Side-chain replacements in a minibinder against a bacterial ubiquitin-like domain-containing protein

The target is a bacterial ubiquitin-like domain-containing protein, modelled with this sequence: MADKNVTLVLPSGGTRNAEVPDDVPVKELMPELATTLELPTAGPDGRPVSYRMDSKALGRELQEDETLESAGVPEDDRLMLTADITAG

The starting design is an 88-residue minibinder: NNSLADRAGLYNRRVYAKKLPDGRYEVTLKMYRVDEDGEELLRFRHTMPVPAEELEAALALQLEQAERMAKMFGFPLDPDNVEIIFEN

Predicted starting complex, target first:
Amino acid sequence: MADKNVTLVLPSGGTRNAEVPDDVPVKELMPELATTLELPTAGPDGRPVSYRMDSKALGRELQEDETLESAGVPEDDRLMLTADITAG
Amino acid sequence: NNSLADRAGLYNRRVYAKKLPDGRYEVTLKMYRVDEDGEELLRFRHTMPVPAEELEAALALQLEQAERMAKMFGFPLDPDNVEIIFEN
Repeated sequence: MADKNVTLVLPSGGTRNAEVPDDVPVKELMPELATTLELPTAGPDGRPVSYRMDSKALGRELQEDETLESAGVPEDDRLMLTADITAG
Repeated sequence: NNSLADRAGLYNRRVYAKKLPDGRYEVTLKMYRVDEDGEELLRFRHTMPVPAEELEAALALQLEQAERMAKMFGFPLDPDNVEIIFEN
């Protein structure tokens, strides 16, 4: 399986060009990306931060069980990362 | 004058209070980055359900959390753009 070239848009607005495996589910992909991008994994009160991934080309959030391949994310897409904390 | 496009790169803060069917409130902080075209892009969301008697405290807490999250993620805040919104 080939890596897919994408532009990752961080919550700060910064962008990173990346080659991302297209056959890994989002739920497994996001922790690796957060580590590589040095994104916070806990808020100031210690609650965990999760990251949502939205595809600009598809116009929607990718689901946890989707891969970039199965969702149909095209080459050179912009993948927007949004930090989310839900208490309770 | 400050048009929204002149605020590109700054983050707006909105706190939503939505009454739930069980009488509690869902209090959500949303932080949006303003892009070069003046569009607001959601970059951070923090949601907490609270009993109705704790609503004012939760609103104040979410505004405080916005300051803490801005420091953690490196979000330059727009000091003039803060709203509290009540939803049915």

All structures and binding effects described here are predicted by computation, and none has been measured.

The first variant takes the starting design as its template, the best design so far, and makes the replacements R43->M and F44->R in the binder's third strand. R43 hydrogen-bonds to the backbone of target L10 and L81, rests against target P11 and pairs its own backbone with target A83. F44 covers target A83 and I85. The result is a large predicted loss, with no reliable placement of the binder. Removing hydrogen-bond donors and putting a charge on a nonpolar patch could both contribute.

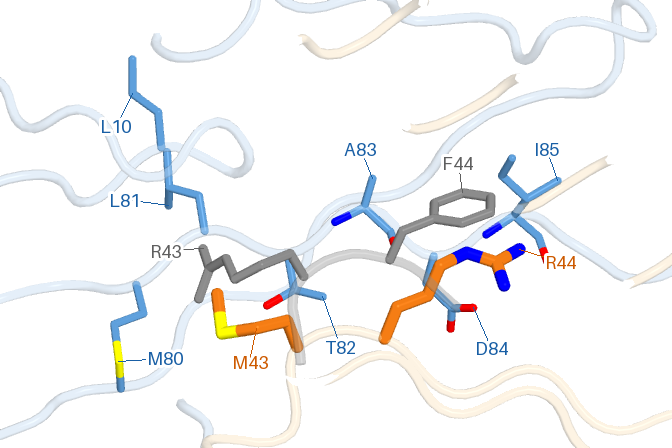
R43->M and F44->R near target L10, L81, A83 and I85, with old side chains gray, new ones orange and target residues blue. These views use one predicted model apiece and draw its polar contacts as dashes; some don't hold up in repeat predictions, and the text doesn't count them.

The next variant combines R43->Q with Q65->A and F73->Y in the binder's first helix. Q65 only grazes target P44 and D45, whereas F73 lies against target P40, Y51 and A83. A loss is predicted, and the binding geometry is uncertain. Glutamine may be a poor substitute for arginine's guanidinium group, but the three effects cannot be separated.

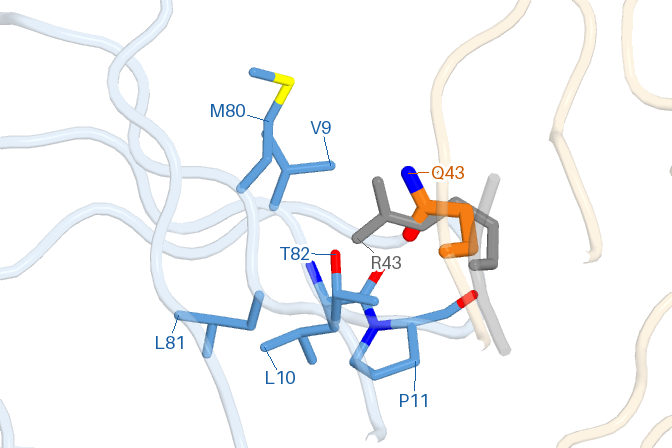
R43->Q beside target L10, P11 and L81.

R43->Q is then joined by F44->Y, over target A83 and I85, and by F75->V, which alters a binder loop residue touching target P11 and S12. This set also brings a predicted loss. No dependable complex emerges to explain it, although the shared removal of R43 is a possible cause.

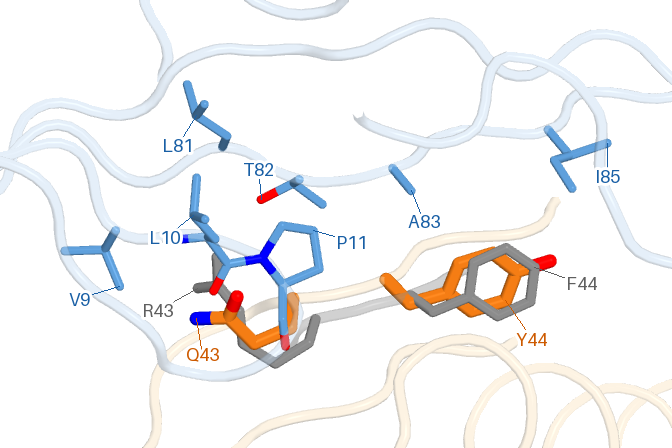
R43->Q and F44->Y with target P11, L81, A83 and I85.

Another variant carries Y11->N, L42->Y and R43->K. Y11, in the binder's first strand, leans on target S12 and hydrogen-bonds to the target backbone at P11 and S12. L42, just before R43, contacts target T82 and makes a backbone hydrogen bond to it. The predicted loss is large, and the binder finds no convincing position. Asparagine may be too short to stand in for tyrosine, though either other replacement could be responsible.

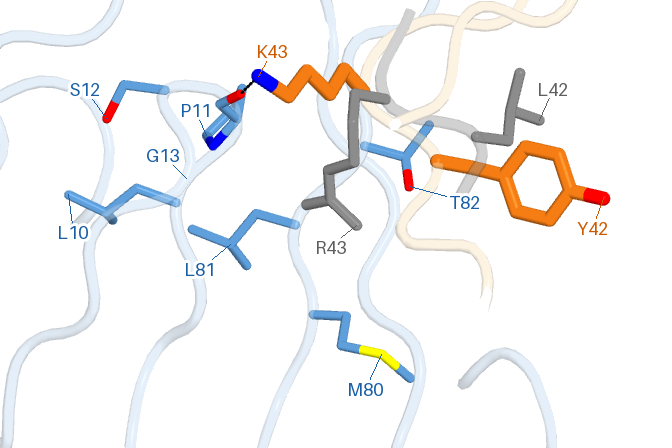
R43->K and L42->Y near target P11, L81 and T82.

Y11->H and M72->S alter two separate patches: Y11 meets target P11 and S12, while M72, on the binder's helix, lies across the target loop at P40, G43 and P44. Together they give a large predicted loss and an ill-defined complex. Serine would cover little of that proline-rich surface, and histidine may not reach the backbone as tyrosine does.

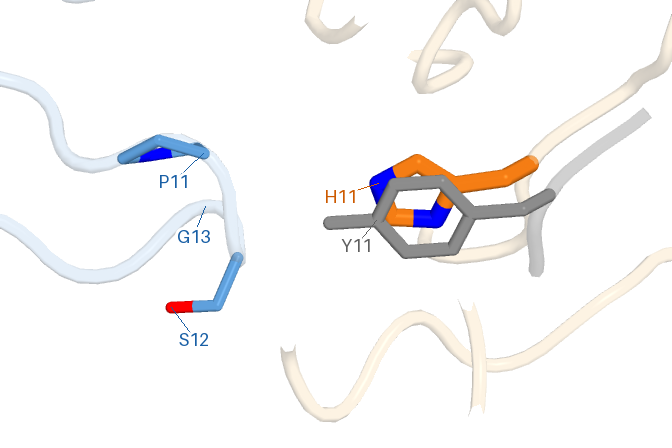
Y11->H beside target P11, S12 and G13.

L42->Q and R43->A change the neighboring strand residues that touch target T82 and bond to the backbone of target L10 and L81, respectively. The outcome is a predicted loss, with the binder's position unresolved. Alanine cannot make arginine's side-chain hydrogen bonds, which may account for it, but the glutamine's share is unknown.

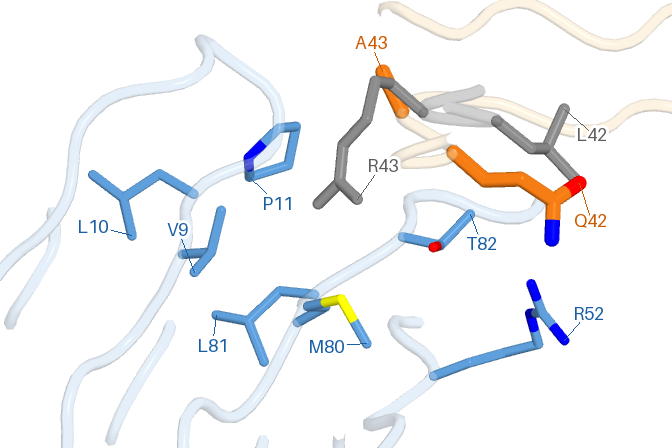
R43->A and L42->Q near target L10, P11, L81 and T82.

M72->E replaces the methionine over target P40, G43 and P44, and is paired with M48->S at a third-strand position that just brushes target A87. A large loss is predicted, leaving no trustworthy structure. Since M48 makes so little contact, a carboxylate against the target's prolines is the likelier cause, though M48 could also support the binder's own fold.

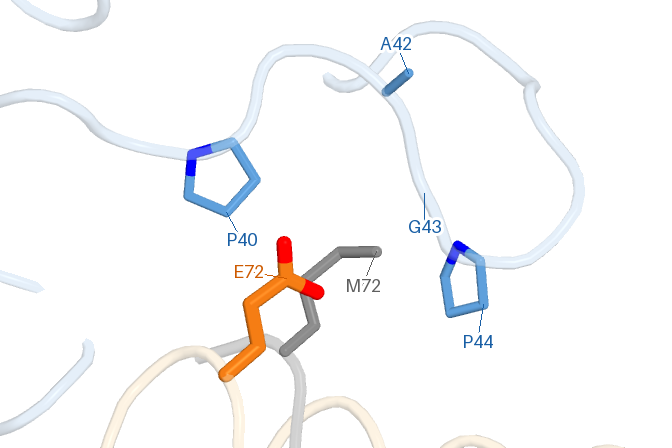
M72->E at the target loop containing P40, G43 and P44.

R45->Y and T47->K lie where the binder's third strand pairs with a target strand. The backbone of R45 bonds to target A83 and I85, and that of T47 to target I85 and A87. R45 also forms a salt bridge with target D84 while lying against the like-charged target R52. A large predicted loss follows, without a credible binding mode. Backbone pairing needs no particular side chain in principle, so the missing salt bridge or the longer, charged lysine may be the cause.

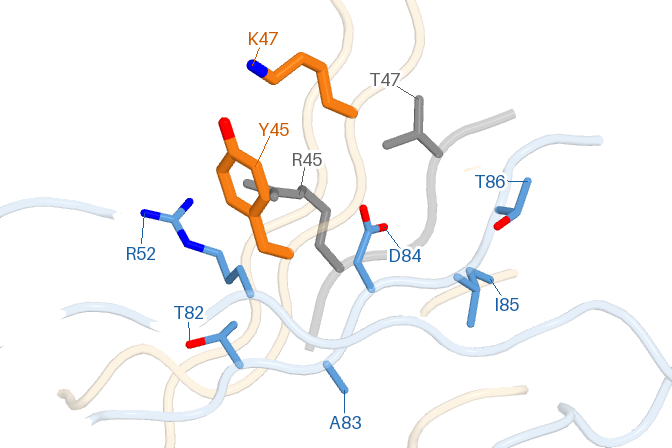
R45->Y and T47->K along target R52, D84, I85 and T86.

The following variant makes R43->Y and F44->I at the strand positions facing target P11, A83 and I85, and adds R68->V, where the binder's helix touches target P44. It suffers a large predicted loss and cannot be placed with confidence. Tyrosine probably cannot reproduce arginine's hydrogen bonding, and the two smaller side chains may leave gaps.

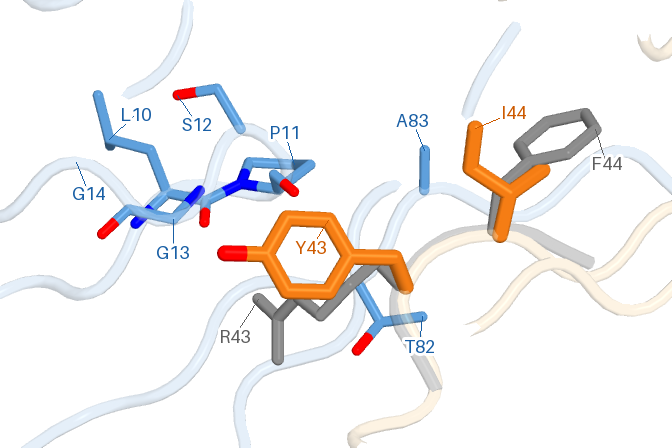
R43->Y and F44->I near target L10, P11, T82 and A83, with the variant laid onto the template's pose.

L42->F, made alone, enlarges the side chain resting on target T82. Predicted binding is essentially unchanged, and the starting design remains the template. The binder shifts, however, bringing F42 onto target A83 and I85. Binder D35 and D37 form salt bridges with target K56, and binder L41 meets target M80, while Y11 loses both hydrogen bonds and binder R33 leaves target G13. The new contacts seem roughly to offset those given up.

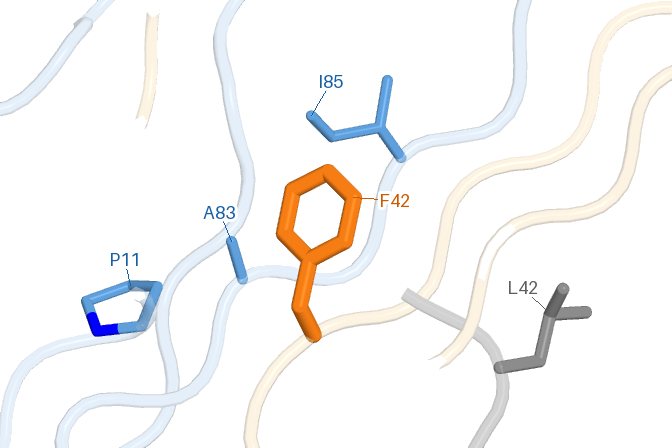
L42->F with target P11, A83 and I85, with the old binder laid onto the new pose.

M72->F puts an aromatic ring where methionine spans target P40, G43 and P44. This yields a predicted loss and a doubtful placement. Being nonpolar is evidently not enough here, and methionine's flexible chain may follow the loop better than a rigid ring can.

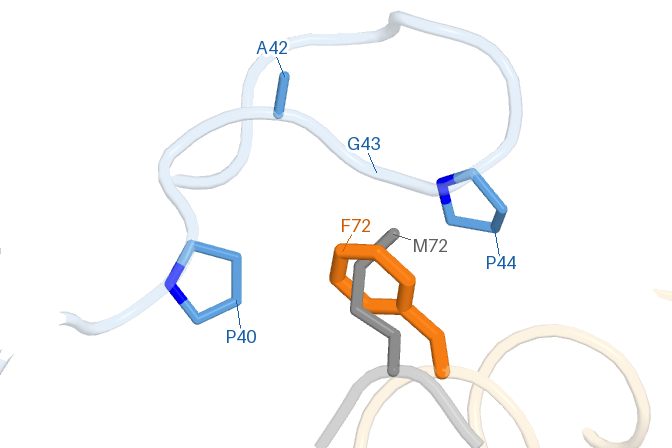
M72->F beside target P40, A42, G43 and P44.

R43->K now appears by itself, keeping a positive charge beside target L10, P11 and L81. The loss predicted is large, and no clear complex forms. Charge alone therefore seems insufficient, and the flat guanidinium group, with its several hydrogen-bond donors, is probably what suits this site. That reading fits every earlier variant lacking R43.

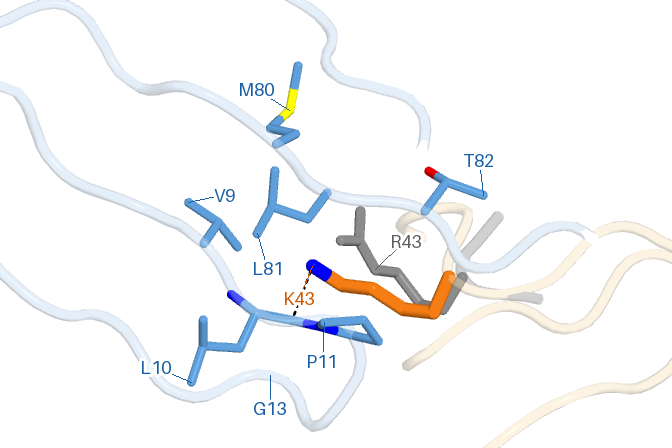
R43->K near target L10, P11, L81 and T82.

Q65->I and F73->Y change the helix residues that skim target P44 and D45 and lie against target P40, Y51 and A83, respectively. The pair produces a predicted gain and becomes the template. I65 still makes only glancing contact, whereas Y73 rests on target P11 and P40 and hydrogen-bonds to target Y51. Binder P49 also reaches target G88. The new hydrogen bond is a plausible source of the gain, although neither replacement is tested alone.

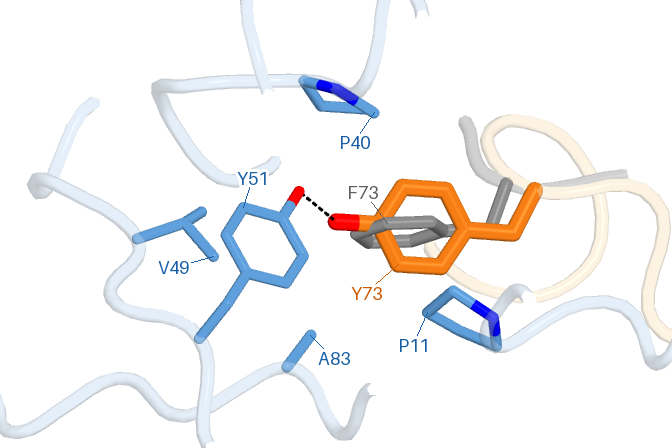
F73->Y among target P11, P40, Y51 and A83.

Y73->E exchanges that tyrosine, with its ring on target P11 and P40 and its bond to target Y51, for an acidic residue. A further gain is predicted, so E73 joins I65 in the template. The glutamate retains only the contact with target P40, and the contacts do not explain the improvement.

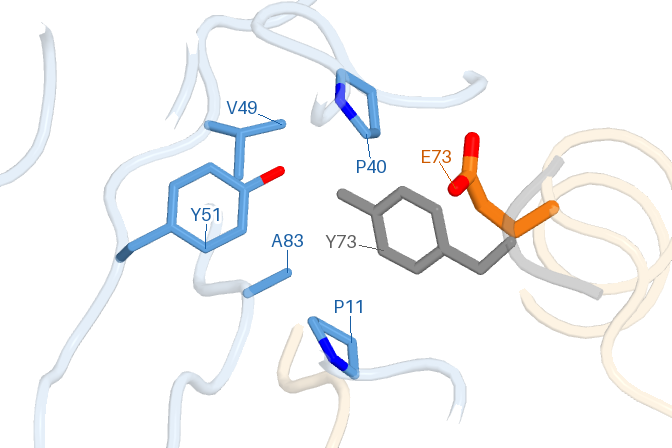
Y73->E among target P11, P40, Y51 and A83.

On this template, F75->V shrinks the loop residue covering target P11 and S12. It brings a large predicted loss. V75 has no consistent contact with the target, and the effects spread: Y11 loses its bond to the backbone of target S12, E73 leaves target P40, and R43 trades a hydrogen bond to target T82 for one to the backbone of target L10. In this setting the phenyl ring may both cover the target loop and steady its neighbors.

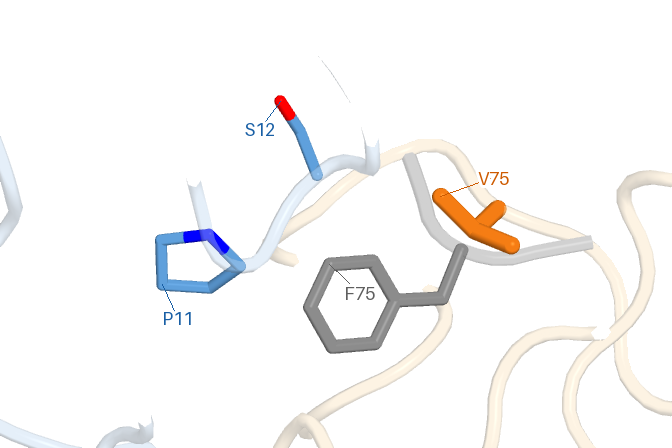
F75->V beside target P11 and S12.

The next variant makes Y11->W and F75->Y, at the two residues that meet target P11 and S12, along with I65->V at the fringe of target P44 and D45. The prediction is a large loss, with no well-defined complex. Tryptophan lacks the hydroxyl that probably bonds to the target backbone, and two enlarged rings might crowd the same loop, but the causes are not separable.

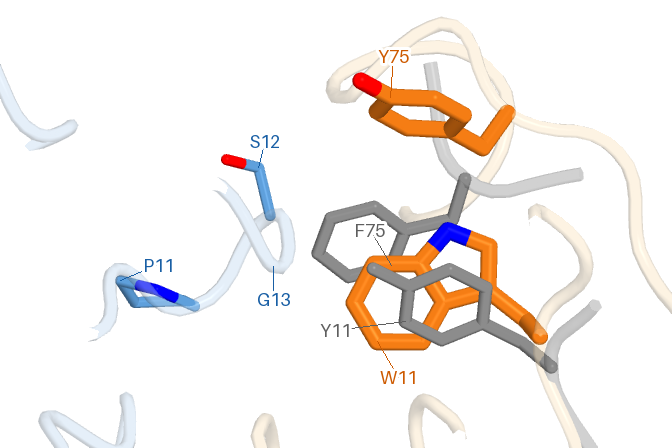
Y11->W and F75->Y near target P11, S12 and G13.

M69->A, E73->Y and F75->V are then made together. In the template, helix residue M69 touches target P44, E73 touches target P40, and F75 covers target P11 and S12. The combination gives a predicted gain, and all three replacements are carried forward. Y73 regains its hydrogen bond to target Y51 and contacts target P11, P40 and A83, while V75 now touches target S12. A69 hardly reaches target P44, but binder F44 comes into contact with it. The smaller side chains may let the binder settle closer around Y73. No single replacement can be credited, and the effect of valine at 75 appears to depend on its surroundings.

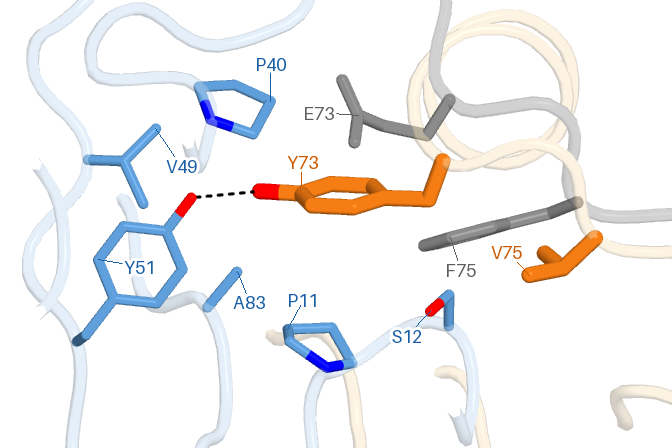
E73->Y and F75->V with target P11, S12, P40, Y51 and A83.

R43->E and F44->Y return to the third strand. In the current template R43 lies on target P11 and pairs its backbone with target A83, while F44 contacts target P44, A83 and I85. A large predicted loss results, and the binding mode is uncertain. A carboxylate is probably unwelcome near the target's backbone carbonyls, and the added hydroxyl may fit poorly in a nonpolar patch.

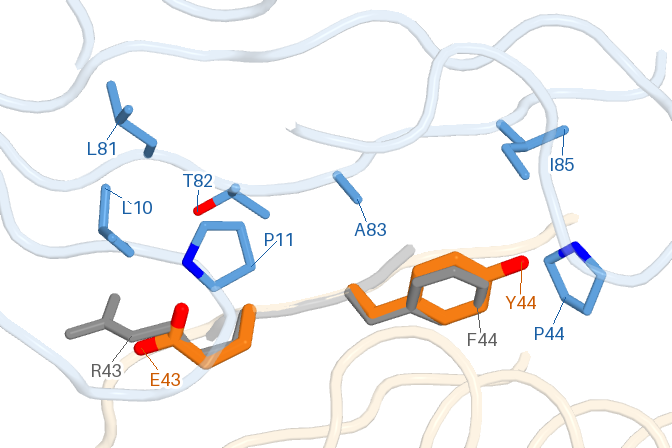
R43->E and F44->Y near target P11, P44, A83 and I85.

R45->Y, on its own, replaces the arginine that forms a salt bridge with target D84 close to target R52. It leads to a large predicted loss. Y45 keeps the backbone pairing, lies against target R52, T82 and D84, and hydrogen-bonds to that aspartate. Binder F44 moves from target P44 and I85 to target P11, binder H46 loses a hydrogen bond to target D45, and T47 gains a backbone bond to target T86. The salt bridge and the original seating of F44 seem to be worth more than the new contacts and the relief of like-charge repulsion.

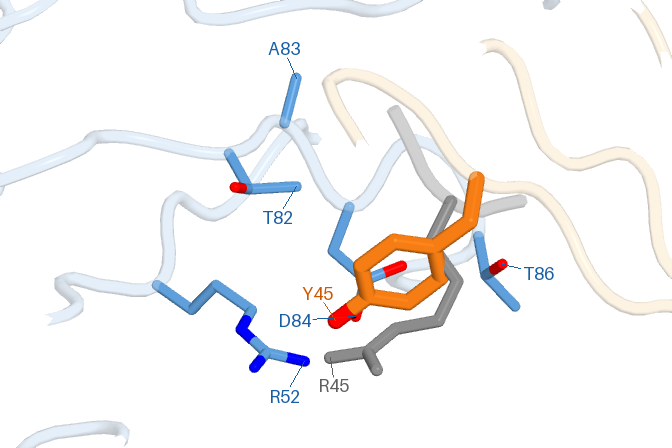
R45->Y beside target R52, T82 and D84.

The best design overall carries Q65->I, M69->A, F73->Y and F75->V, and shows a large predicted gain over the start with a confidently modelled interface. Its sequence is: NNSLADRAGLYNRRVYAKKLPDGRYEVTLKMYRVDEDGEELLRFRHTMPVPAEELEAALALQLEIAERAAKMYGVPLDPDNVEIIFEN

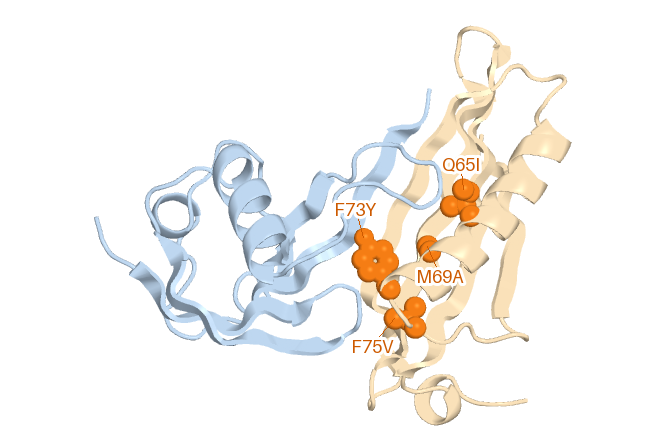
The final complex, with the target pale blue, the binder pale orange and the side chains that differ from the start as orange spheres.

The predictions favor a binder whose third strand, from position 42 to 47, runs along target residues T82 to A87 and is held by backbone hydrogen bonds. On that strand they favor arginine at 43, where even lysine fails to substitute, although the side-chain bonds to target L10 and L81 are not seen in the final model. They also favor arginine at 45, opposite target D84. Phenylalanine at 44 suits the nonpolar patch of target P44, A83 and I85, though it is never varied alone. Position 42 accepts leucine or, with a shifted pose, phenylalanine.

Around this strand, the predictions favor flexible, nonpolar methionine at binder position 72 over target P40, G43 and P44. Tyrosine at 11 bonds to the backbone of target P11 and appears worth keeping, although it too is only changed alongside other residues. Position 73 accommodates a polar group, either glutamate or a tyrosine bonded to target Y51, and the best combination places that tyrosine with I65, A69 and V75. The predictions argue against replacing R43 or R45, putting a ring or probably a polar side chain at 72, and shrinking F75 without accompanying changes in the helix.